Client: The target is preprotein translocase subunit SecB from the DPANN group: MNPKTNNKEVITMTIIGFNFKEIKVRKEEGVKGKINIKNNVIITDVKEQDLSLGDKSQSALKFVFEFSSKYDPDCGEITLVGDLLFMESSAKTKEILAGWKKSKNIPKDVMAGILNTVLTKCNIEALVLSQRVNLPPPIPLPSVKQDFKKEEKK

The starting nanobody, numbered sequentially along its chain, is: DVQLVESGGGLVQAGGSLRLSCAASGFTISDYEMYWGRQAPGKGREWVSFISPGDGDTAYASSVKGRFTISRDNAKNTLYLQMNNLKPEDTALYYCAKMIEYGNVDIADSWGQGTQVTVSS

Backbone model:
Amino acid sequence: MNPKTNNKEVITMTIIGFNFKEIKVRKEEGVKGKINIKNNVIITDVKEQDLSLGDKSQSALKFVFEFSSKYDPDCGEITLVGDLLFMESSAKTKEILAGWKKSKNIPKDVMAGILNTVLTKCNIEALVLSQRVNLPPPIPLPSVKQDFKKEEKK
Amino acid sequence: DVQLVESGGGLVQAGGSLRLSCAASGFTISDYEMYWGRQAPGKGREWVSFISPGDGDTAYASSVKGRFTISRDNAKNTLYLQMNNLKPEDTALYYCAKMIEYGNVDIADSWGQGTQVTVSS
């Protein structure tokens, strides 16, 4: 009916879900001095995920991640563990999964797409958690300066 | 291409020591932040230690500080984790990772299969 099944371009990969599994924040008694904040993220597992969509040519991979913000020296830590569902053609998902099983490798374009979502979600959650326990924000926030009113005259 | 191979794991009694190695190929380890992590059965992954490129500044998780030491041998292109005074809680699969910087976040670009450490009481 529709000759539009030629949507060859971008619709082949889609992030369809994101879940936190563990959210942990810990603040130590206030040892003061300079605090260095180190943030990191690791993809810790890639699994095939069965979607109950009937007989489709698409399939999903679950990417498991761990994000952490470490407040050095030993002032606190934020740890976020979760997963992200990535939908793609069955051929591509098999290829990705095989590369992961062989050498823990994720193709660069797939990795970039996953990290954009993971980093966005984790940075937001880490900001919220840092406020709850009075730790410094783990990412830079915009600030308002006292010179915002100097543009009065033109 | 880029490859990381961990070794040195095994069975050890509580109070004992092990030295883990992570042999790198396809890149120069001193150019990147390098990372040790671990995963215990039934637990989430846990970062253990990292070492900065260049100046080699180190950092440790509070659970291992004072007992574990990260180091590297640039001539052998190998990362090490010296683990002393081991406890049953240190039982885990230990793995290393090559980190790259993306804004304020370090991202694991490559990592190895891991080496099992089992500490008996």

Consultant: Every structure and outcome here comes from computational prediction, with no binding measured.

Client: The first candidate carries Y35L and F50Y. The binder's Tyr35 rests on target Ile42, and its Phe50 on target Lys38 and Lys70. Is the pair expected to increase affinity?

Consultant: No; little change is expected, so the starting design stays. Leu35 only grazes target Ile42, and Tyr50 keeps just target Lys38. A new hydrogen bond from binder Asn104 to target Asn123 may offset the lost packing.

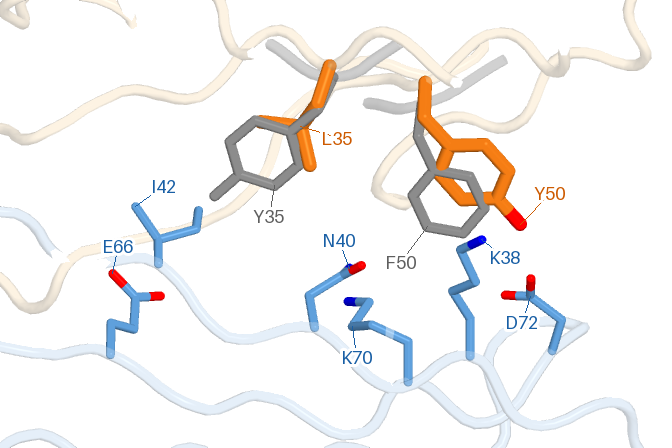
F50Y and Y35L, with old side chains gray, new ones orange and target residues, including Lys38, Ile42 and Lys70, blue. In every panel, a dashed line is a polar contact in that particular model; the text follows the consensus of the predictions, so the two can differ.

Client: M99F and I107R are in CDR3, where Met99 brushes target Asn40 and Val41, and Ile107 lies against target Val41 and Leu115. What is the predicted binding consequence?

Consultant: Decline. The binder cannot be placed reliably, so its contacts are unknown. A charged arginine probably suits that hydrophobic patch poorly, though either mutation could be responsible.

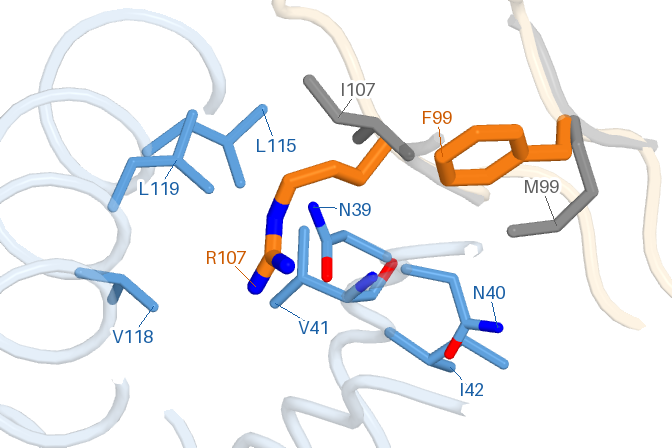
I107R and M99F laid onto the earlier pose, near target Asn40, Val41 and Leu115.

Client: Next are Y35F and D106T. Binder Tyr35 touches target Ile42, while binder Asp106 touches target Asn40 and makes backbone-to-backbone hydrogen bonds with target Asn39 and Val41. Would these hurt the grip?

Consultant: No, binding is predicted to hold about steady, and neither is kept. Phe35 retains its contact, suggesting the hydroxyl is dispensable here. Thr106 keeps the backbone pairing and hydrogen-bonds to target Asn40, while binder Val105 loses target Asn40 and Val41.

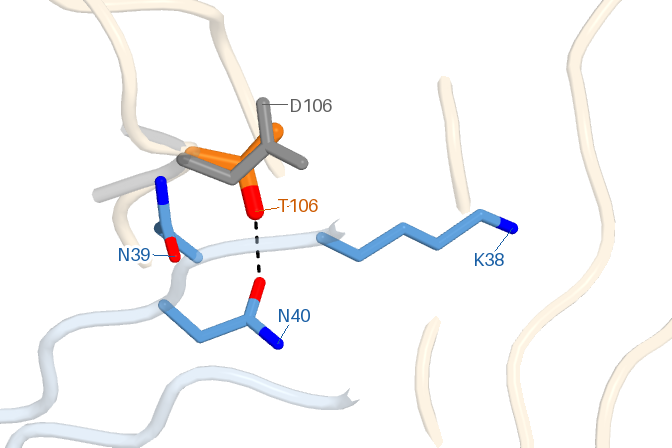
D106T beside target Lys38, Asn39 and Asn40.

Client: Consider E101K and V105T. In CDR3, Glu101 has no lasting contact, and Val105 sits among target Asn39, Asn40, Val41 and Leu119. Would you expect a looser hold?

Consultant: No, the predicted hold tightens, making this the best design so far. Lys101 has no steady partner either, and Thr105 keeps valine's neighbours. Threonine's similar shape and added hydroxyl may suit this partly polar site, but the charge reversal could also contribute.

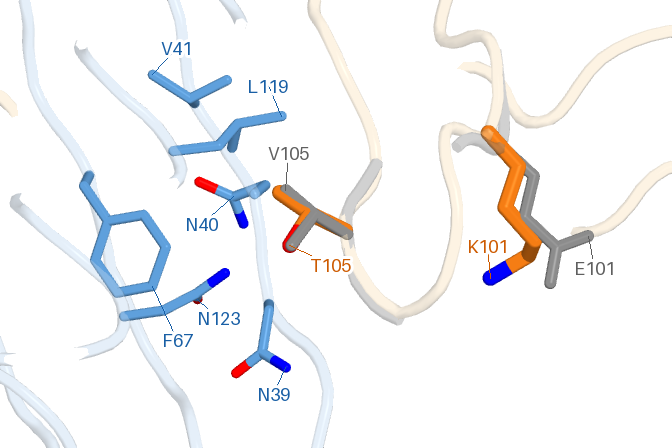
V105T and E101K, with target Asn39, Val41, Leu119 and Asn123.

Client: On that design, take N104Y and I107M. Binder Asn104 has a backbone hydrogen bond to target Asn39 and touches target Pro140; binder Ile107 meets target Val41 and Leu115. Does the modelled complex tighten or loosen?

Consultant: Neither; it is about unchanged in the model, so both are set aside. The old contacts persist, Tyr104 adds target Ile139, and binder Arg45 gains a backbone hydrogen bond to target Glu66, without evident benefit.

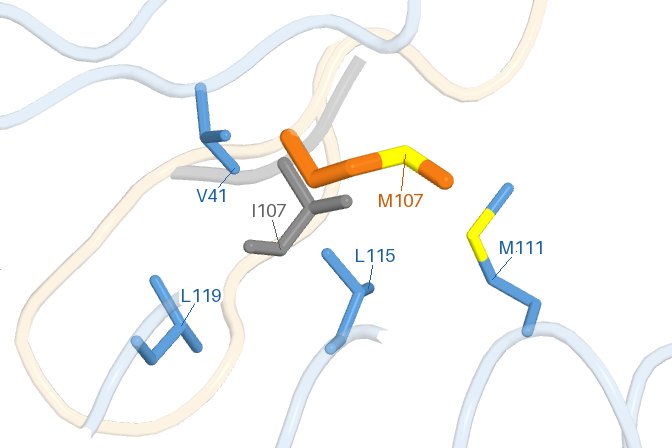
I107M against target Val41, Met111, Leu115 and Leu119.

Client: N104Q and T105Q replace the binder's Asn104, on target Asn39 and Pro140, and its Thr105, between target Leu119 and the Asn39 to Val41 strand. Do they reduce affinity?

Consultant: Yes, predicted affinity decreases. Gln104 loses the backbone bond to target Asn39. Gln105 reaches target Phe67 and Asn123 but leaves Asn40 and Val41. Poorer contact with the strand may explain the loss, though neither mutation is isolated.

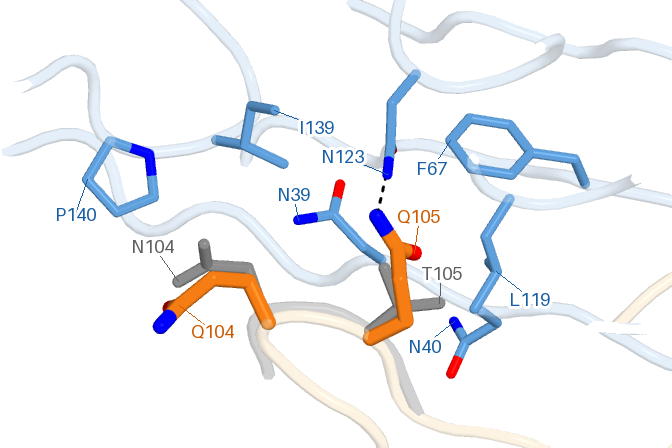
T105Q and N104Q among target Asn39, Phe67, Asn123 and Pro140.

Client: M99A trims binder Met99, which only skims target Asn40. Is it expected to increase affinity?

Consultant: No; a decrease is expected. Ala99 has no stable contact, although binder Arg45 gains target Ile42 and binder Tyr102 hydrogen-bonds to target Asn116. These contacts do not explain the decline.

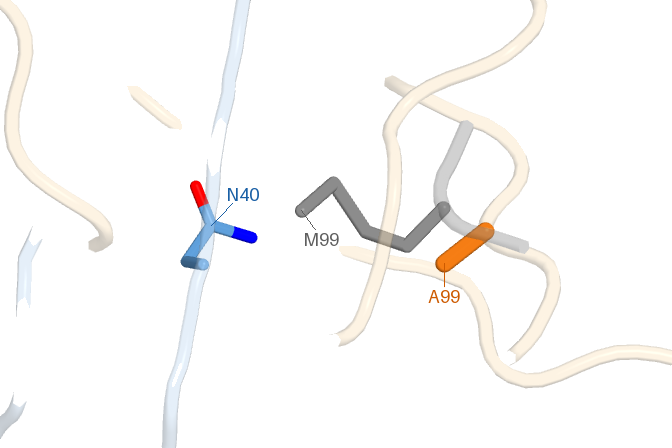
M99A near target Asn40.

Client: Now N104I and I107W, replacing the asparagine at target Asn39 and Pro140 and the isoleucine at target Val41 and Leu115. Can you give the predicted effect?

Consultant: Decline, and a large one. No trustworthy pose emerges. Tryptophan may be too bulky for the patch between the target's strand and helix, but Ile104 could share the blame.

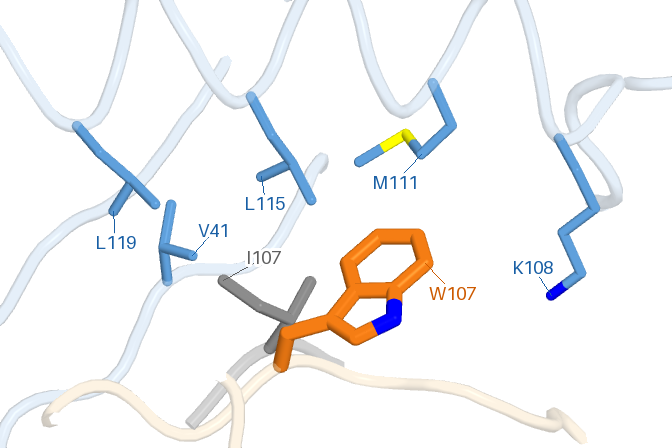
I107W with target Val41, Met111, Leu115 and Leu119.

Client: I107L alone changes that same isoleucine on target Val41 and Leu115. Would it hurt the grip?

Consultant: No, predicted binding holds roughly steady, and isoleucine stays. Leu107 keeps both contacts and adds target Met111, while binder Tyr102 hydrogen-bonds to target Asn116. The patch seems to accept various medium-sized hydrophobic side chains.

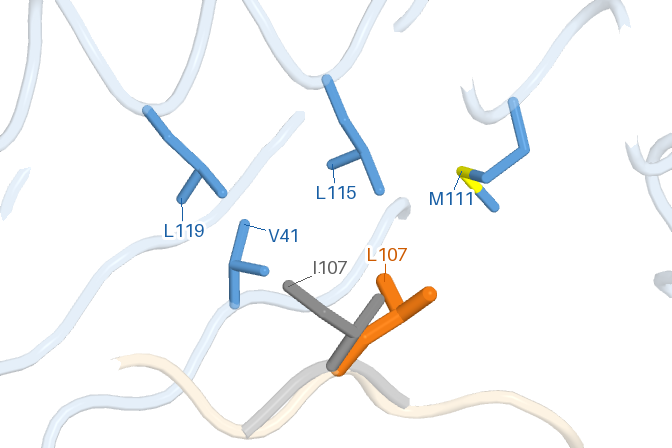
I107L beside target Val41, Met111 and Leu115.

Client: What about T105Y and D106H? Binder Thr105 nestles between the target's strand and Leu119, and binder Asp106 pairs with that strand and touches its Asn40. Would you expect the hold to loosen?

Consultant: Yes, it is predicted to loosen. Tyr105 adds target Phe67, Asn123 and Ile139, and His106 leans on target Lys38 with its backbone pairing intact. Both lose target Asn40, so a close fit to the strand may matter more than extra reach.

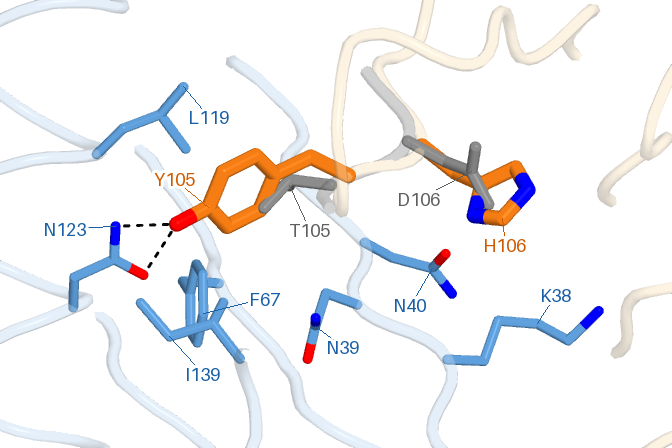
T105Y and D106H among target Lys38, Asn40, Phe67 and Asn123.

Client: The next candidate has D55E and A108V. Asp55 in CDR2 has no regular partner; Ala108 in CDR3 pairs with the backbone of target Val41 and touches target Ile42. In the model, does the complex tighten or loosen?

Consultant: The modelled complex tightens, and both mutations join the best design so far. Glu55 remains unengaged, and Val108 keeps alanine's contacts. Valine may cover the hydrophobic target Ile42 more fully, but its contribution cannot be separated from that of Glu55.

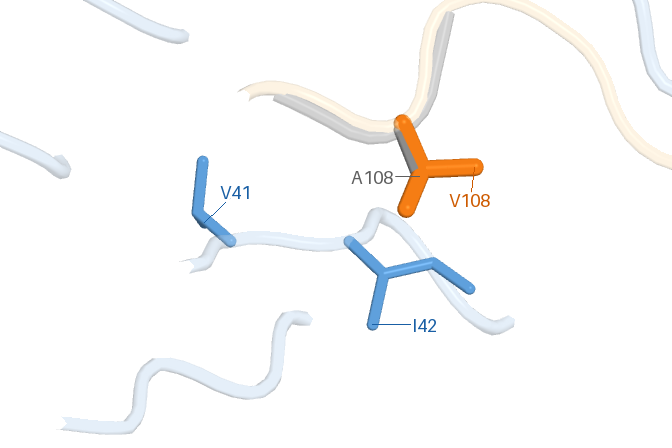
A108V against target Val41 and Ile42.

Client: M99A comes up on this background too, with binder Met99 still skimming target Asn40. Does it reduce affinity?

Consultant: No, predicted affinity increases, and the mutation is carried forward. Ala99 makes no lasting contact, but binder Tyr35 now meets target Asn40, and framework Trp47 hydrogen-bonds to that residue and touches target Ile42. Binder Arg45 stops packing against target Thr44. Removing methionine may let neighbours settle closer, though apparently only with the preceding pair of mutations in place.

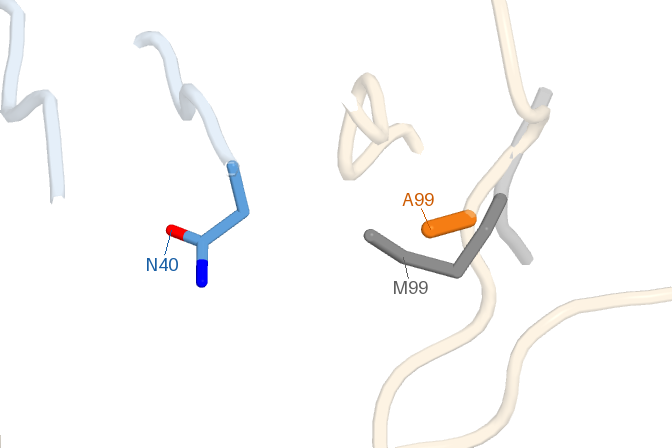
M99A alongside target Asn40.

Client: Take F50Y with D106H. Binder Phe50 rests on target Lys38, and binder Asp106 now forms a salt bridge with that lysine, besides its strand contacts. Is affinity expected to increase?

Consultant: No; a large decrease is expected. Tyr50 still touches the lysine, but His106 keeps only its backbone pairing, and binder Trp47 loses hydrogen bonds to target Asn40 and Lys70. Losing the salt bridge is a plausible cause, though not isolated here.

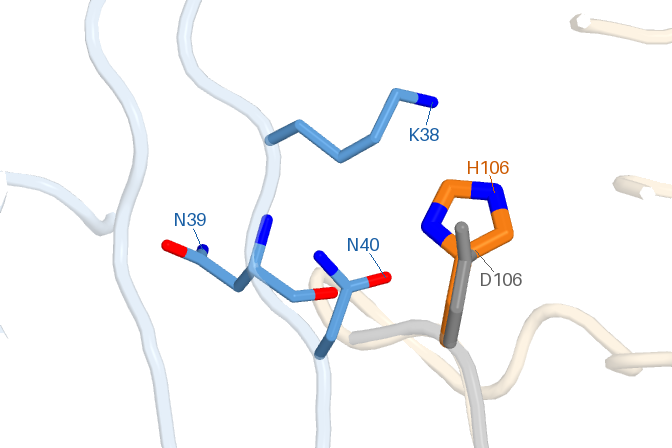
D106H near target Lys38, Asn39 and Asn40.

Client: S52T alters Ser52 in CDR2, which scarcely reaches target Lys38. A verdict on the predicted consequence?

Consultant: Decline, a steep one. Thr52 has no steady contact, binder Trp47 loses those same hydrogen bonds, and binder Ser62 leaves target Asp74. The local contacts explain little; perhaps the extra methyl group shifts how this face of the nanobody sits.

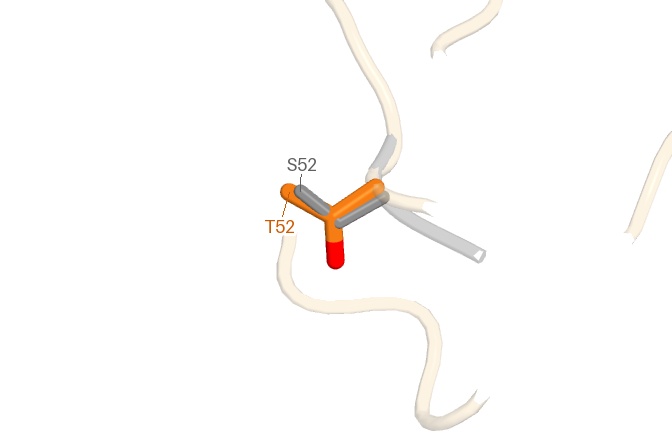
S52T with the old binder laid onto the new pose and no target residue close enough to draw.

Client: N104L and D106S replace binder Asn104, at target Asn39 and Pro140, and binder Asp106, which bridges to target Lys38 and touches target Asn40. Would they hurt the grip?

Consultant: Yes, predicted binding weakens greatly. Both keep their backbone bonds, and Leu104 adds target Ile139. Ser106, however, leaves target Asn40 and offers the lysine only a hydrogen bond, while binder Trp47 and Ser62 again lose contacts. This suggests the negative charge matters in this design, although Leu104 may contribute.

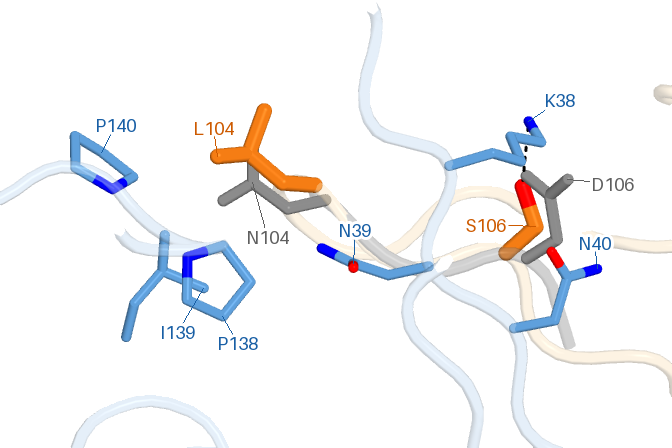
D106S and N104L with target Lys38, Asn39, Ile139 and Pro140.

Client: F50G and V108W change binder Phe50, on target Lys38, and binder Val108, on target Val41 and Ile42. Does the computed complex tighten or loosen?

Consultant: It loosens sharply in the model. Gly50 loses contact, while Trp108 keeps valine's partners and adds target Asn40. Binder Tyr35 and Trp47 lose that asparagine, and the salt bridge from binder Glu33 to target Lys38 breaks. Tryptophan may displace its neighbours while glycine leaves the lysine unsupported.

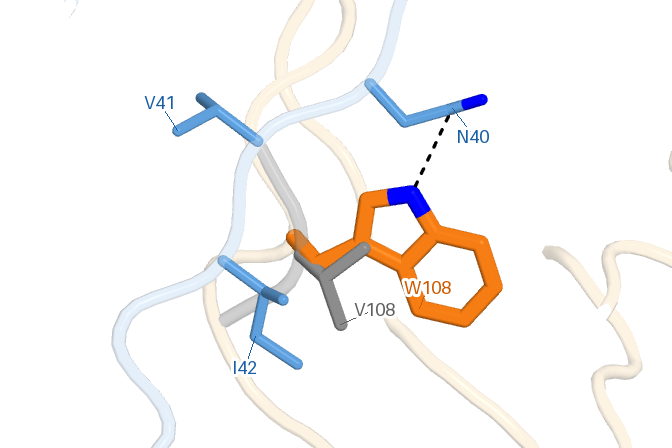
V108W against target Asn40, Val41 and Ile42.

Client: T105A shortens binder Thr105, which touches target Asn39, Asn40, Val41 and Leu119. Does it reduce affinity?

Consultant: Yes, computed affinity falls. Ala105 retains only target Asn39, and binder Trp47 loses its backbone bond to target Lys70. Although binder Tyr102 picks up target Leu119, alanine seems too small to fill the site.

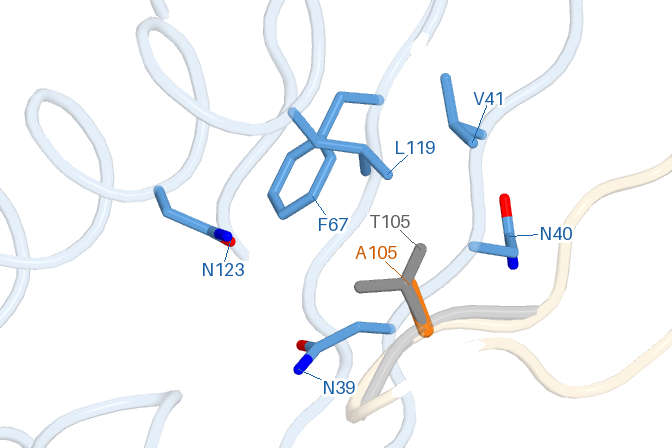
T105A among target Asn39, Asn40, Val41 and Leu119.

Client: Which design is best overall?

Consultant: The one carrying D55E, M99A, E101K, V105T and A108V. It is predicted to bind far better than the start, with a confidently modelled interface: DVQLVESGGGLVQAGGSLRLSCAASGFTISDYEMYWGRQAPGKGREWVSFISPGEGDTAYASSVKGRFTISRDNAKNTLYLQMNNLKPEDTALYYCAKAIKYGNTDIVDSWGQGTQVTVSS

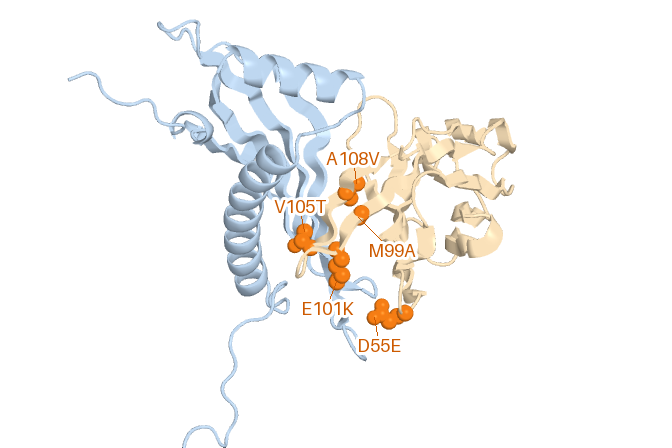
The whole final complex, with the target pale blue, the binder pale orange and side chains that differ from the start as orange spheres.

Client: What does this target want from a binder?

Consultant: The predictions favor a CDR3 that follows the target's Asn39 to Ile42 strand, with backbone hydrogen bonds from binder positions 104, 106 and 108. Along it, they favor compact threonine at 105, aspartate at 106 facing target Lys38, a medium hydrophobic residue at 107 for target Val41 and Leu115, and a small one such as valine at 108 for target Ile42.

Around that core, binder Glu33 and Phe50 hold target Lys38, and binder Tyr35 and Trp47 meet target Asn40. Framework Ser62 and Lys65 engage target Asp74 and Asp72, and binder Trp111 lies on target Ile42, Trp100 and Lys104. Alanine at binder position 99 is favored only alongside Glu55 and Val108.

The predictions disfavor threonine at binder position 52 and alanine at 105. With less certainty, because the mutations come in pairs, they also disfavor bulky residues at 105, 107 or 108, arginine at 107, glycine at 50, and removing the charge at 106 once its salt bridge has formed.